Minibinder design against a bacterial phosphohydrolase

Target phosphohydrolase: MRLSPQFEKALIYATRIHGGKLRKKTRIPYIAHILGVTAIALEYGANETEAIAALLHDAVEDCGGAKRLRDIEHKFGKRVARIVEDCTDTDQTPKPPWLERKKAYVEHVRHASMPTKLVSASDKLHNIRAILMDYRQEDS

Starting minibinder: MIDVFKILIFYLFFLAALHDSIKSSSSSSSSVKSLNPLKRAIMEAAEELFSVLKKIRDSSDDDDDDDDDDEEEKDLIKQLKKRLKRLMKR

A model of the two together, with the target as the first chain:
Amino acid sequence: MRLSPQFEKALIYATRIHGGKLRKKTRIPYIAHILGVTAIALEYGANETEAIAALLHDAVEDCGGAKRLRDIEHKFGKRVARIVEDCTDTDQTPKPPWLERKKAYVEHVRHASMPTKLVSASDKLHNIRAILMDYRQEDS
Amino acid sequence: MIDVFKILIFYLFFLAALHDSIKSSSSSSSSVKSLNPLKRAIMEAAEELFSVLKKIRDSSDDDDDDDDDDEEEKDLIKQLKKRLKRLMKR
């Protein structure tokens, strides 16, 4: 598979929208998570659309909601925007109880497109690997 | 109540749902790349995470009866345990 200048544009876009942010309770730049998720997705065979979606998977949740989603669609197309939207947990007000939100999100991903599943799996694999590393470093 | 514990349980449910919904049969037509390795990676992550969850709950000797459990949550946890146990069997 070959990555085009569209991927470069997406990389720059992701860097700008997450600029200055850190991963919660760490000094690690947030872009490290974005790059890690994208690397995992590519290693498991992501095409360019899926790789761009991986770069942008948190953009709607973290960086501007519906307005952000429309910007992504304009710049990167409907397929990217749909994957990003499907990776986003609901942002209802008021929020349902945590367990009900997560049950609904699990059911949503169960029926999601394969591209969405690949990006979502890559996100969870990256998070889990970080959790496991932290657990082991605390002298277990 | 531990937020980390809730996150681990959520990730296990999420990984189980992903693994079950990613079909190996799509590889029989023409290539969607790397689906079997992805499913394997998901299961390996779930096994490692479940091992951490078990260590946190060292006293799982009392896992036979609960009177106050949410029936829906209890069913989901039961399904998760069965799925993981089948996959860990060799």
């Amino acid at each position: 598979m070959r990555l085009s200048p569209q991927f470069e544009k997406a990389l720059i876009y992701a860097t700008r929208i997450h600029g200055g942010k850190l991963r919660k309770k760490t000094r690690i730049p947030y872009i490290a998570h974005i790059l890690g998720v994208t690397a995992i997705a590519l290693e498991y065979g992501a095409n360019e659309t899926e790789a761009i979606a991986a770069l942008l998977h948190d953009a709607v949740e973290d960086c501007g909601g519906a307005k952000r989603l429309r910007d992504i669609e304009h710049k990167f197309g409907k397929r990217v925007a749909r994957i990003v939207e499907d990776c986003t947990d609901t942002d209802q007000t008021p929020k349902p109880p945590w367990l009900e939100r997560k049950k609904a999100y699990v059911e949503h991903v169960r029926h999601a497109s394969m591209p969405t599943k690949l990006v979502s799996a890559s996100d969870k694999l990256h998070n889990i690997r970080a959790i496991l590393m932290d657990y082991r470093q605390e002298d277990s | 109540m531990i937020d980390v514990f809730k996150i681990l349980i959520f990730y296990l449910f999420f990984l189980a749902a992903l693994h079950d919904s990613i079909k190996s049969s799509s590889s029989s037509s023409s290539s969607v790349k790397s689906l079997n390795p992805l499913k394997r990676a998901i299961m390996e992550a779930a096994e490692e995470l479940f091992s951490v969850l078990k260590k946190i709950r060292d006293s799982s000797d009392d896992d036979d009866d609960d009177d106050d459990d949410d029936e829906e949550e209890k069913d989901l946890i039961k399904q998760l345990k069965k799925r993981l146990k089948r996959l860990m069997k060799r």

All structures and changes in binding were predicted by computation, and none was checked by measurement.

1. The binder bearing L49D and L76F was predicted to engage the target far less tightly than the starting design, which remained the incumbent. On helix 2, D49 still met target I128, but placing a carboxylate against a hydrophobic side chain was probably costly. Binder E48 also lost its salt bridge to target R136. Position 76, on helix 3, made no lasting target contact in either form.

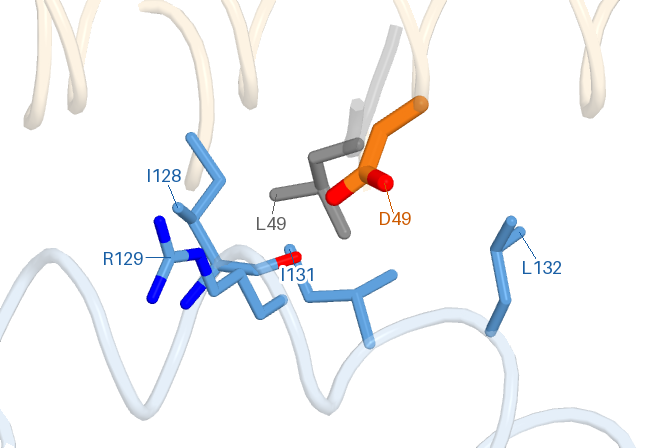
L49D near target I128, R129, I131 and L132, with the old binder overlaid on the new pose (old side chain gray, new orange, target residues blue). Throughout, dashed lines are the polar contacts of just the one model drawn; the discussion ignores those that don't recur across predictions.

2. F10L with L15M had no appreciable effect on predicted binding, and the incumbent stayed. On helix 1, F10 had touched target W98, K102, Y105, V106 and K124, whereas leucine reached only W98. Position 15 lost target I128. New contacts from binder F13 and A17, plus a hydrogen bond from Y11 to target N127, may have compensated.

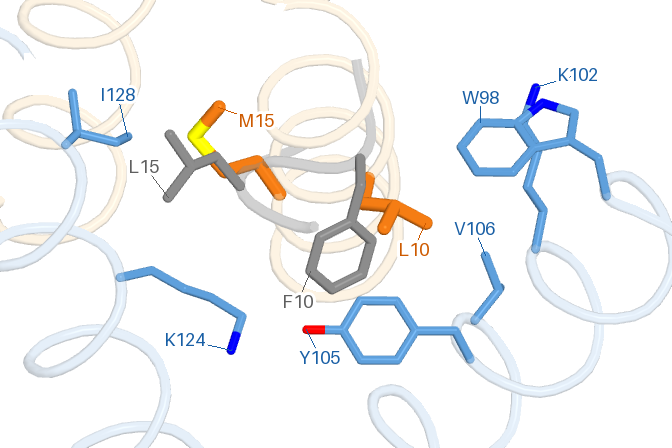
F10L and L15M with target W98, K102, Y105, V106, K124 and I128.

3. For I7Q with S31M, predicted binding was up, and this candidate became the incumbent. S31 on helix 2 had lacked a stable partner, while the longer, nonpolar methionine lay against target M114 and L118. Position 7 on helix 1 merely traded a glancing contact with target W98 for one with I131. Covering the hydrophobic patch seemed the likelier cause, though neither mutation was tested alone.

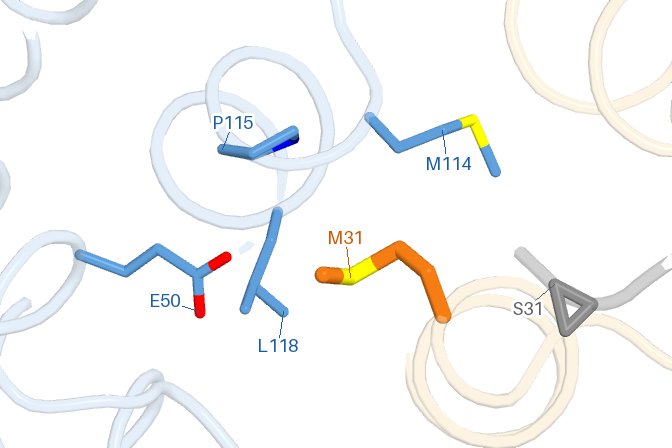
S31M near target E50, M114, P115 and L118, with the old binder overlaid on the new pose.

4. The binder bearing F10Y and Y11F was modelled to engage the target about as tightly as the incumbent, and was not kept. Y10 retained target W98 and K102 and added V106 and K124. F11 retained target K124 and I128 and added N127 and I131. Both helix 1 positions stayed aromatic, and the extra contacts brought no evident benefit.

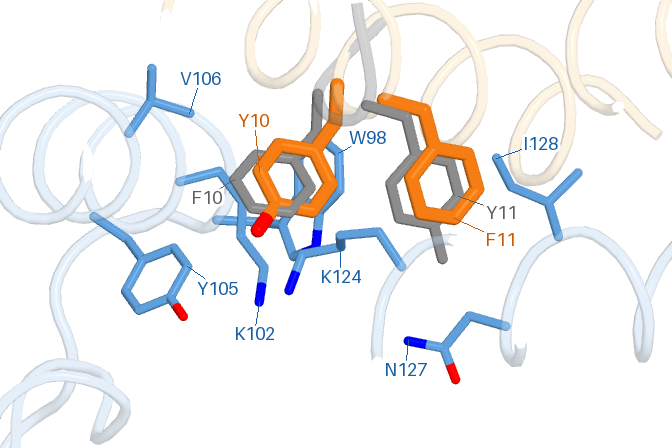
F10Y and Y11F with target W98, K102, Y105, V106, K124, N127 and I128.

5. F14K with I42L greatly weakened predicted binding and was discarded. F14 on helix 1 had sat among target Y105, V109, S120, A121 and K124. Lysine kept only Y105 and K124, bringing two positive charges together, and the binder shifted. On helix 2, L42 preserved the contacts with target A121 and L125, so suspicion fell on the lost ring and charge repulsion.

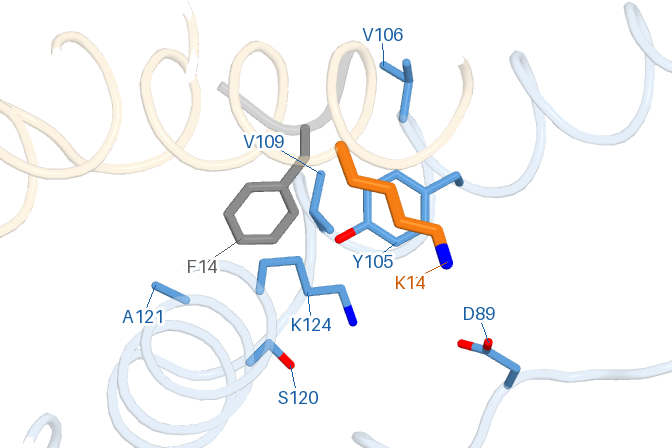
F14K among target Y105, V106, V109, S120, A121 and K124.

6. For K6G with L53E, computed binding was down, and the incumbent stood. L53 on helix 2 had rested against target Y135, and glutamate hydrogen-bonded to it instead. K6 had held no regular contact, and G6 only grazed target W98. The hydrogen bond may not have repaid the lost nonpolar packing, and glycine may have loosened helix 1.

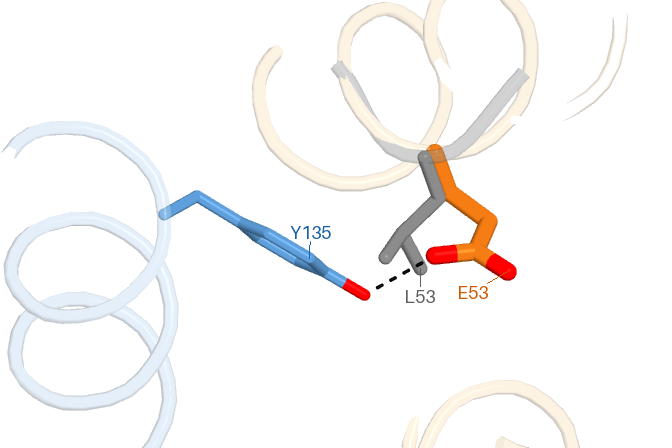
L53E beside target Y135.

7. The binder bearing V4A and L53F was predicted to engage the target less tightly than the incumbent, and was dropped. Position 4 on helix 1 and position 53 on helix 2 touched target Y135 both before and after, while binder V52 lost target L132. Shrinking one side chain and enlarging the other possibly spoiled the fit around the tyrosine.

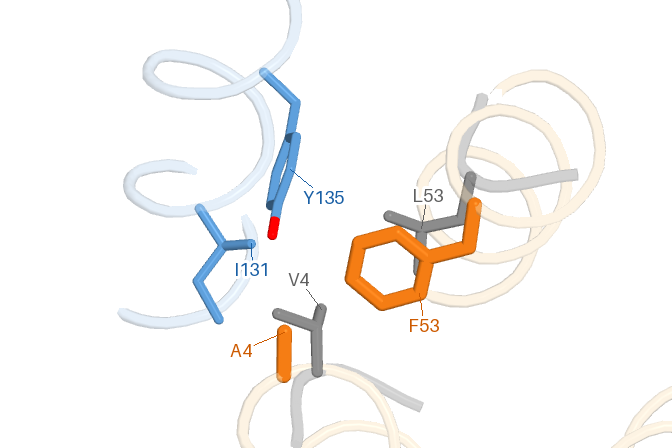
V4A and L53F near target I131 and Y135.

8. F14G with L38A sharply weakened predicted binding and was rejected. The candidate could not be placed reliably on the target, so its contacts were unknown. In the incumbent, F14 filled the site between target Y105 and K124, and L38 on helix 2 met target Y44, A121 and L125. Removing two large hydrophobic side chains probably hollowed out the interface.

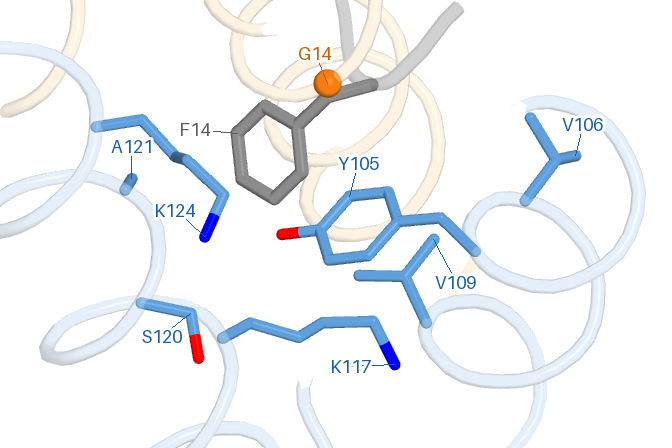
F14G with target Y105, V106, V109, K117, S120, A121 and K124.

9. For F10Y with A17M, modelled binding was up, making this the new incumbent. A17 on helix 1 had touched only target V106, while methionine also reached V109, R110 and K117. Y10 added target Y105, V106 and K124 to W98 and K102. Since F10Y had brought no gain in candidate 4, the methionine's reach was a plausible cause, although neither candidate isolated a mutation.

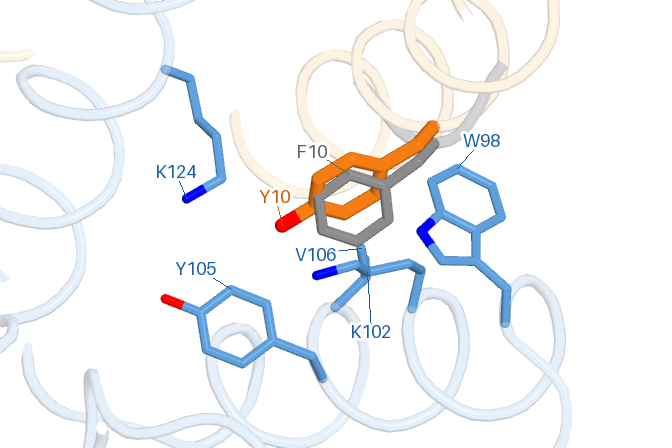
F10Y among target W98, K102, Y105, V106 and K124.

10. The binder bearing L38Y and A46V was predicted to engage the target far less tightly than the incumbent, and was set aside. No trustworthy placement emerged to explain the result. On helix 2, L38 had fitted against target Y44, A121 and L125, while A46 had only brushed target I128. Tyrosine may have been too bulky for the leucine's space.

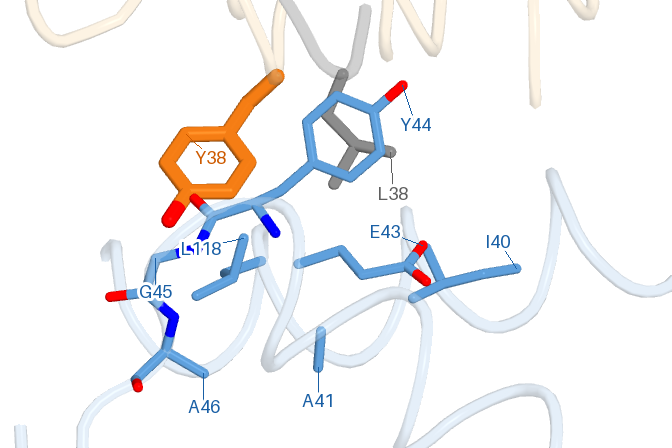
L38Y overlaid on the earlier design's pose, near target I40, E43, Y44 and L118.

11. Y11F with E44K left predicted binding essentially unchanged, and neither was carried forward. As in candidate 4, F11 added target N127 and I131 to K124 and I128, again suggesting that the tyrosine hydroxyl was dispensable. Binder position 44 on helix 2 had no persistent target contact with either charge.

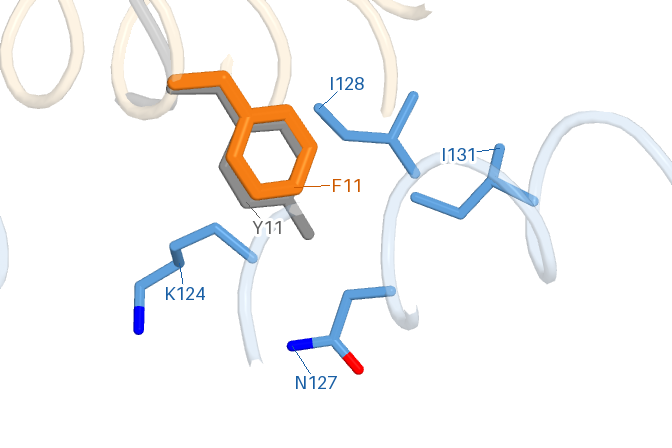
Y11F with target K124, N127, I128 and I131.

12. For S34A with I56K, both on helix 2, computed binding was about flat, and the incumbent held. S34 had hydrogen-bonded to the backbone of target Y44, whereas alanine only skimmed Y44 and L118. K56 kept the contact with target Y135 and added a salt bridge to target E138. The polar gain and loss may have cancelled.

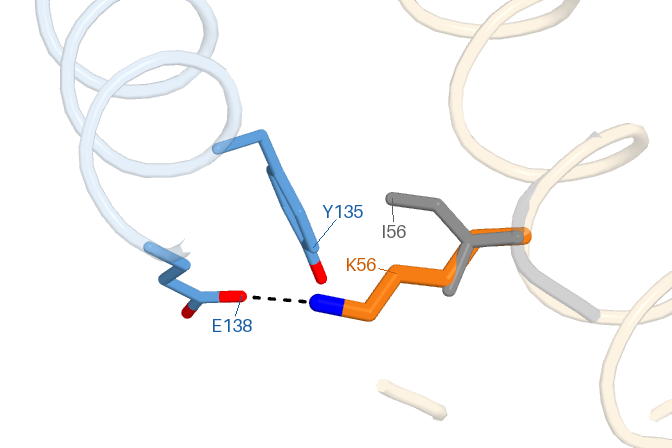
I56K beside target Y135 and E138.

13. The binder bearing F13W and L38Y was expected to engage the target far less tightly than the incumbent, and was discarded. On helix 1, W13 added target V106 to K103. Y38 kept target Y44 and A121 but lost L125, and binder V4, Q7 and Y10 each lost a contact. A second large drop with L38Y suggested a poor fit for tyrosine, without clearing its partner mutations.

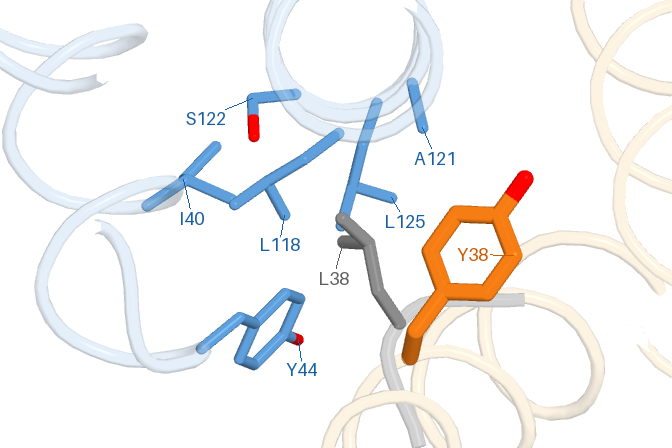
L38Y among target I40, Y44, L118, A121, S122 and L125.

14. F13V with F14L greatly weakened modelled binding and was not retained. V13 lost target K103, while L14 touched target Y105, V106 and K124 but no longer S120 or A121, and the binder moved. Together with candidates 5 and 8, this suggested that position 14 needed the size and shape of a ring as well as hydrophobicity.

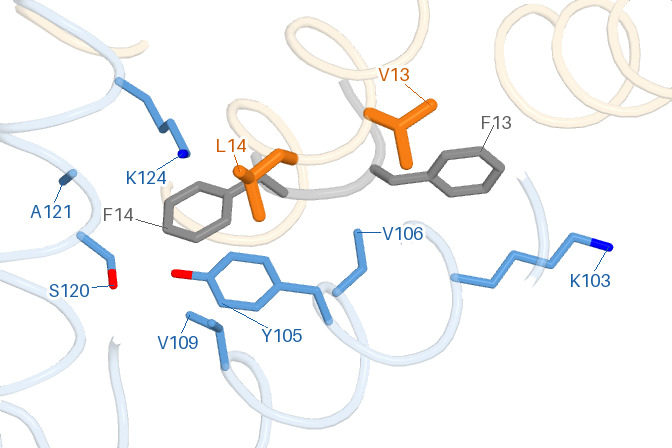
F14L and F13V with target K103, Y105, V106, V109, S120, A121 and K124.

15. For L35F with A45V, both on helix 2, predicted binding was down, leaving the incumbent in place. F35 met target M114, K117 and L118 as leucine had, and V45 added target R129 and L132 to I128. Binder M31 lost target P115. Crowding was possible, but the contacts did not clearly explain the decline.

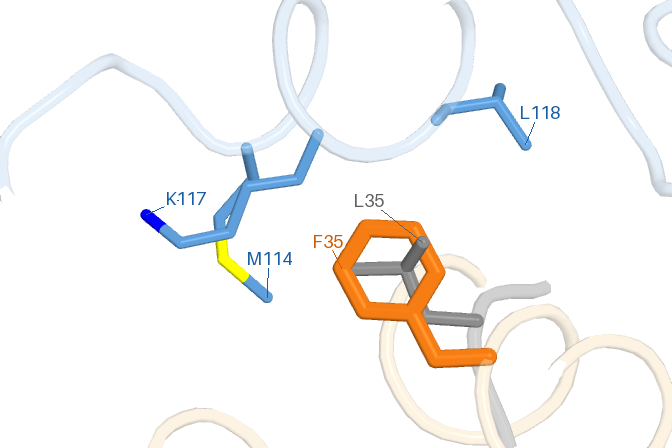
L35F against target M114, K117 and L118.

16. A16E with P37R improved predicted binding, and both were kept. Position 16 on helix 1 had no consistent target contact before or after, and R37 on helix 2 lay against target Y44 as proline had. Binder F13 gained target L99, but the contacts otherwise explained little. Replacing proline may have steadied helix 2.

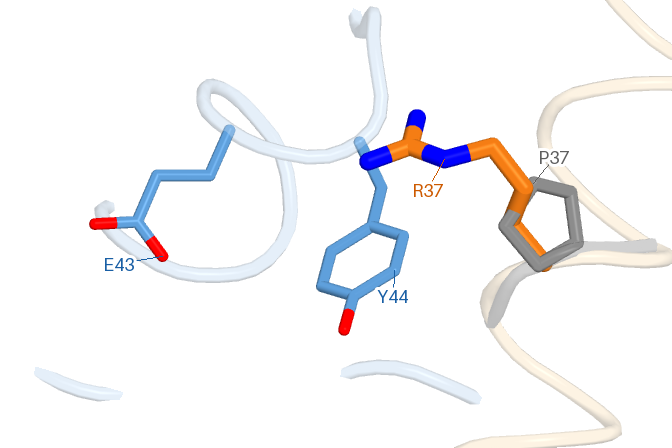
P37R beside target E43 and Y44.

Candidate 16 was the best design overall. It carried I7Q, F10Y, A16E, A17M, S31M and P37R, and was predicted to bind far better than the starting design, with a confidently modelled interface.

Final minibinder: MIDVFKQLIYYLFFLEMLHDSIKSSSSSSSMVKSLNRLKRAIMEAAEELFSVLKKIRDSSDDDDDDDDDDEEEKDLIKQLKKRLKRLMKR

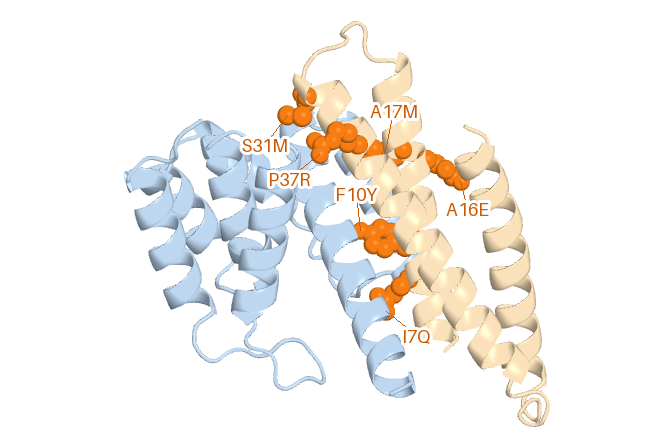
The final complex, with the target pale blue, the binder pale orange and side chains that differ from the start as orange spheres.

The predictions favored a largely hydrophobic face spanning two helices, although paired mutations left each position's role an inference. On helix 1, they favored phenylalanine at 14 against target V106, S120, A121 and K124, and a long, flexible methionine at 17 reaching target V109, R110 and K117. Binder positions 10 and 11 accepted either phenylalanine or tyrosine, and 10 also tolerated leucine.

On helix 2, they favored methionine at 31 and leucine at 35 over target M114 and L118, arginine rather than proline at 37, and leucine at 38 against target Y44, A121 and L125. Leucines at 49 and 53 suited the target surface around I131, L132 and Y135. Salt bridges from binder D20 and E48 to target R110 and R136, respectively, flanked this face. The predictions argued against losing the ring at 14, placing acids at 49 or 53, and replacing the leucines at 35, 38 or 53 with bulkier aromatics.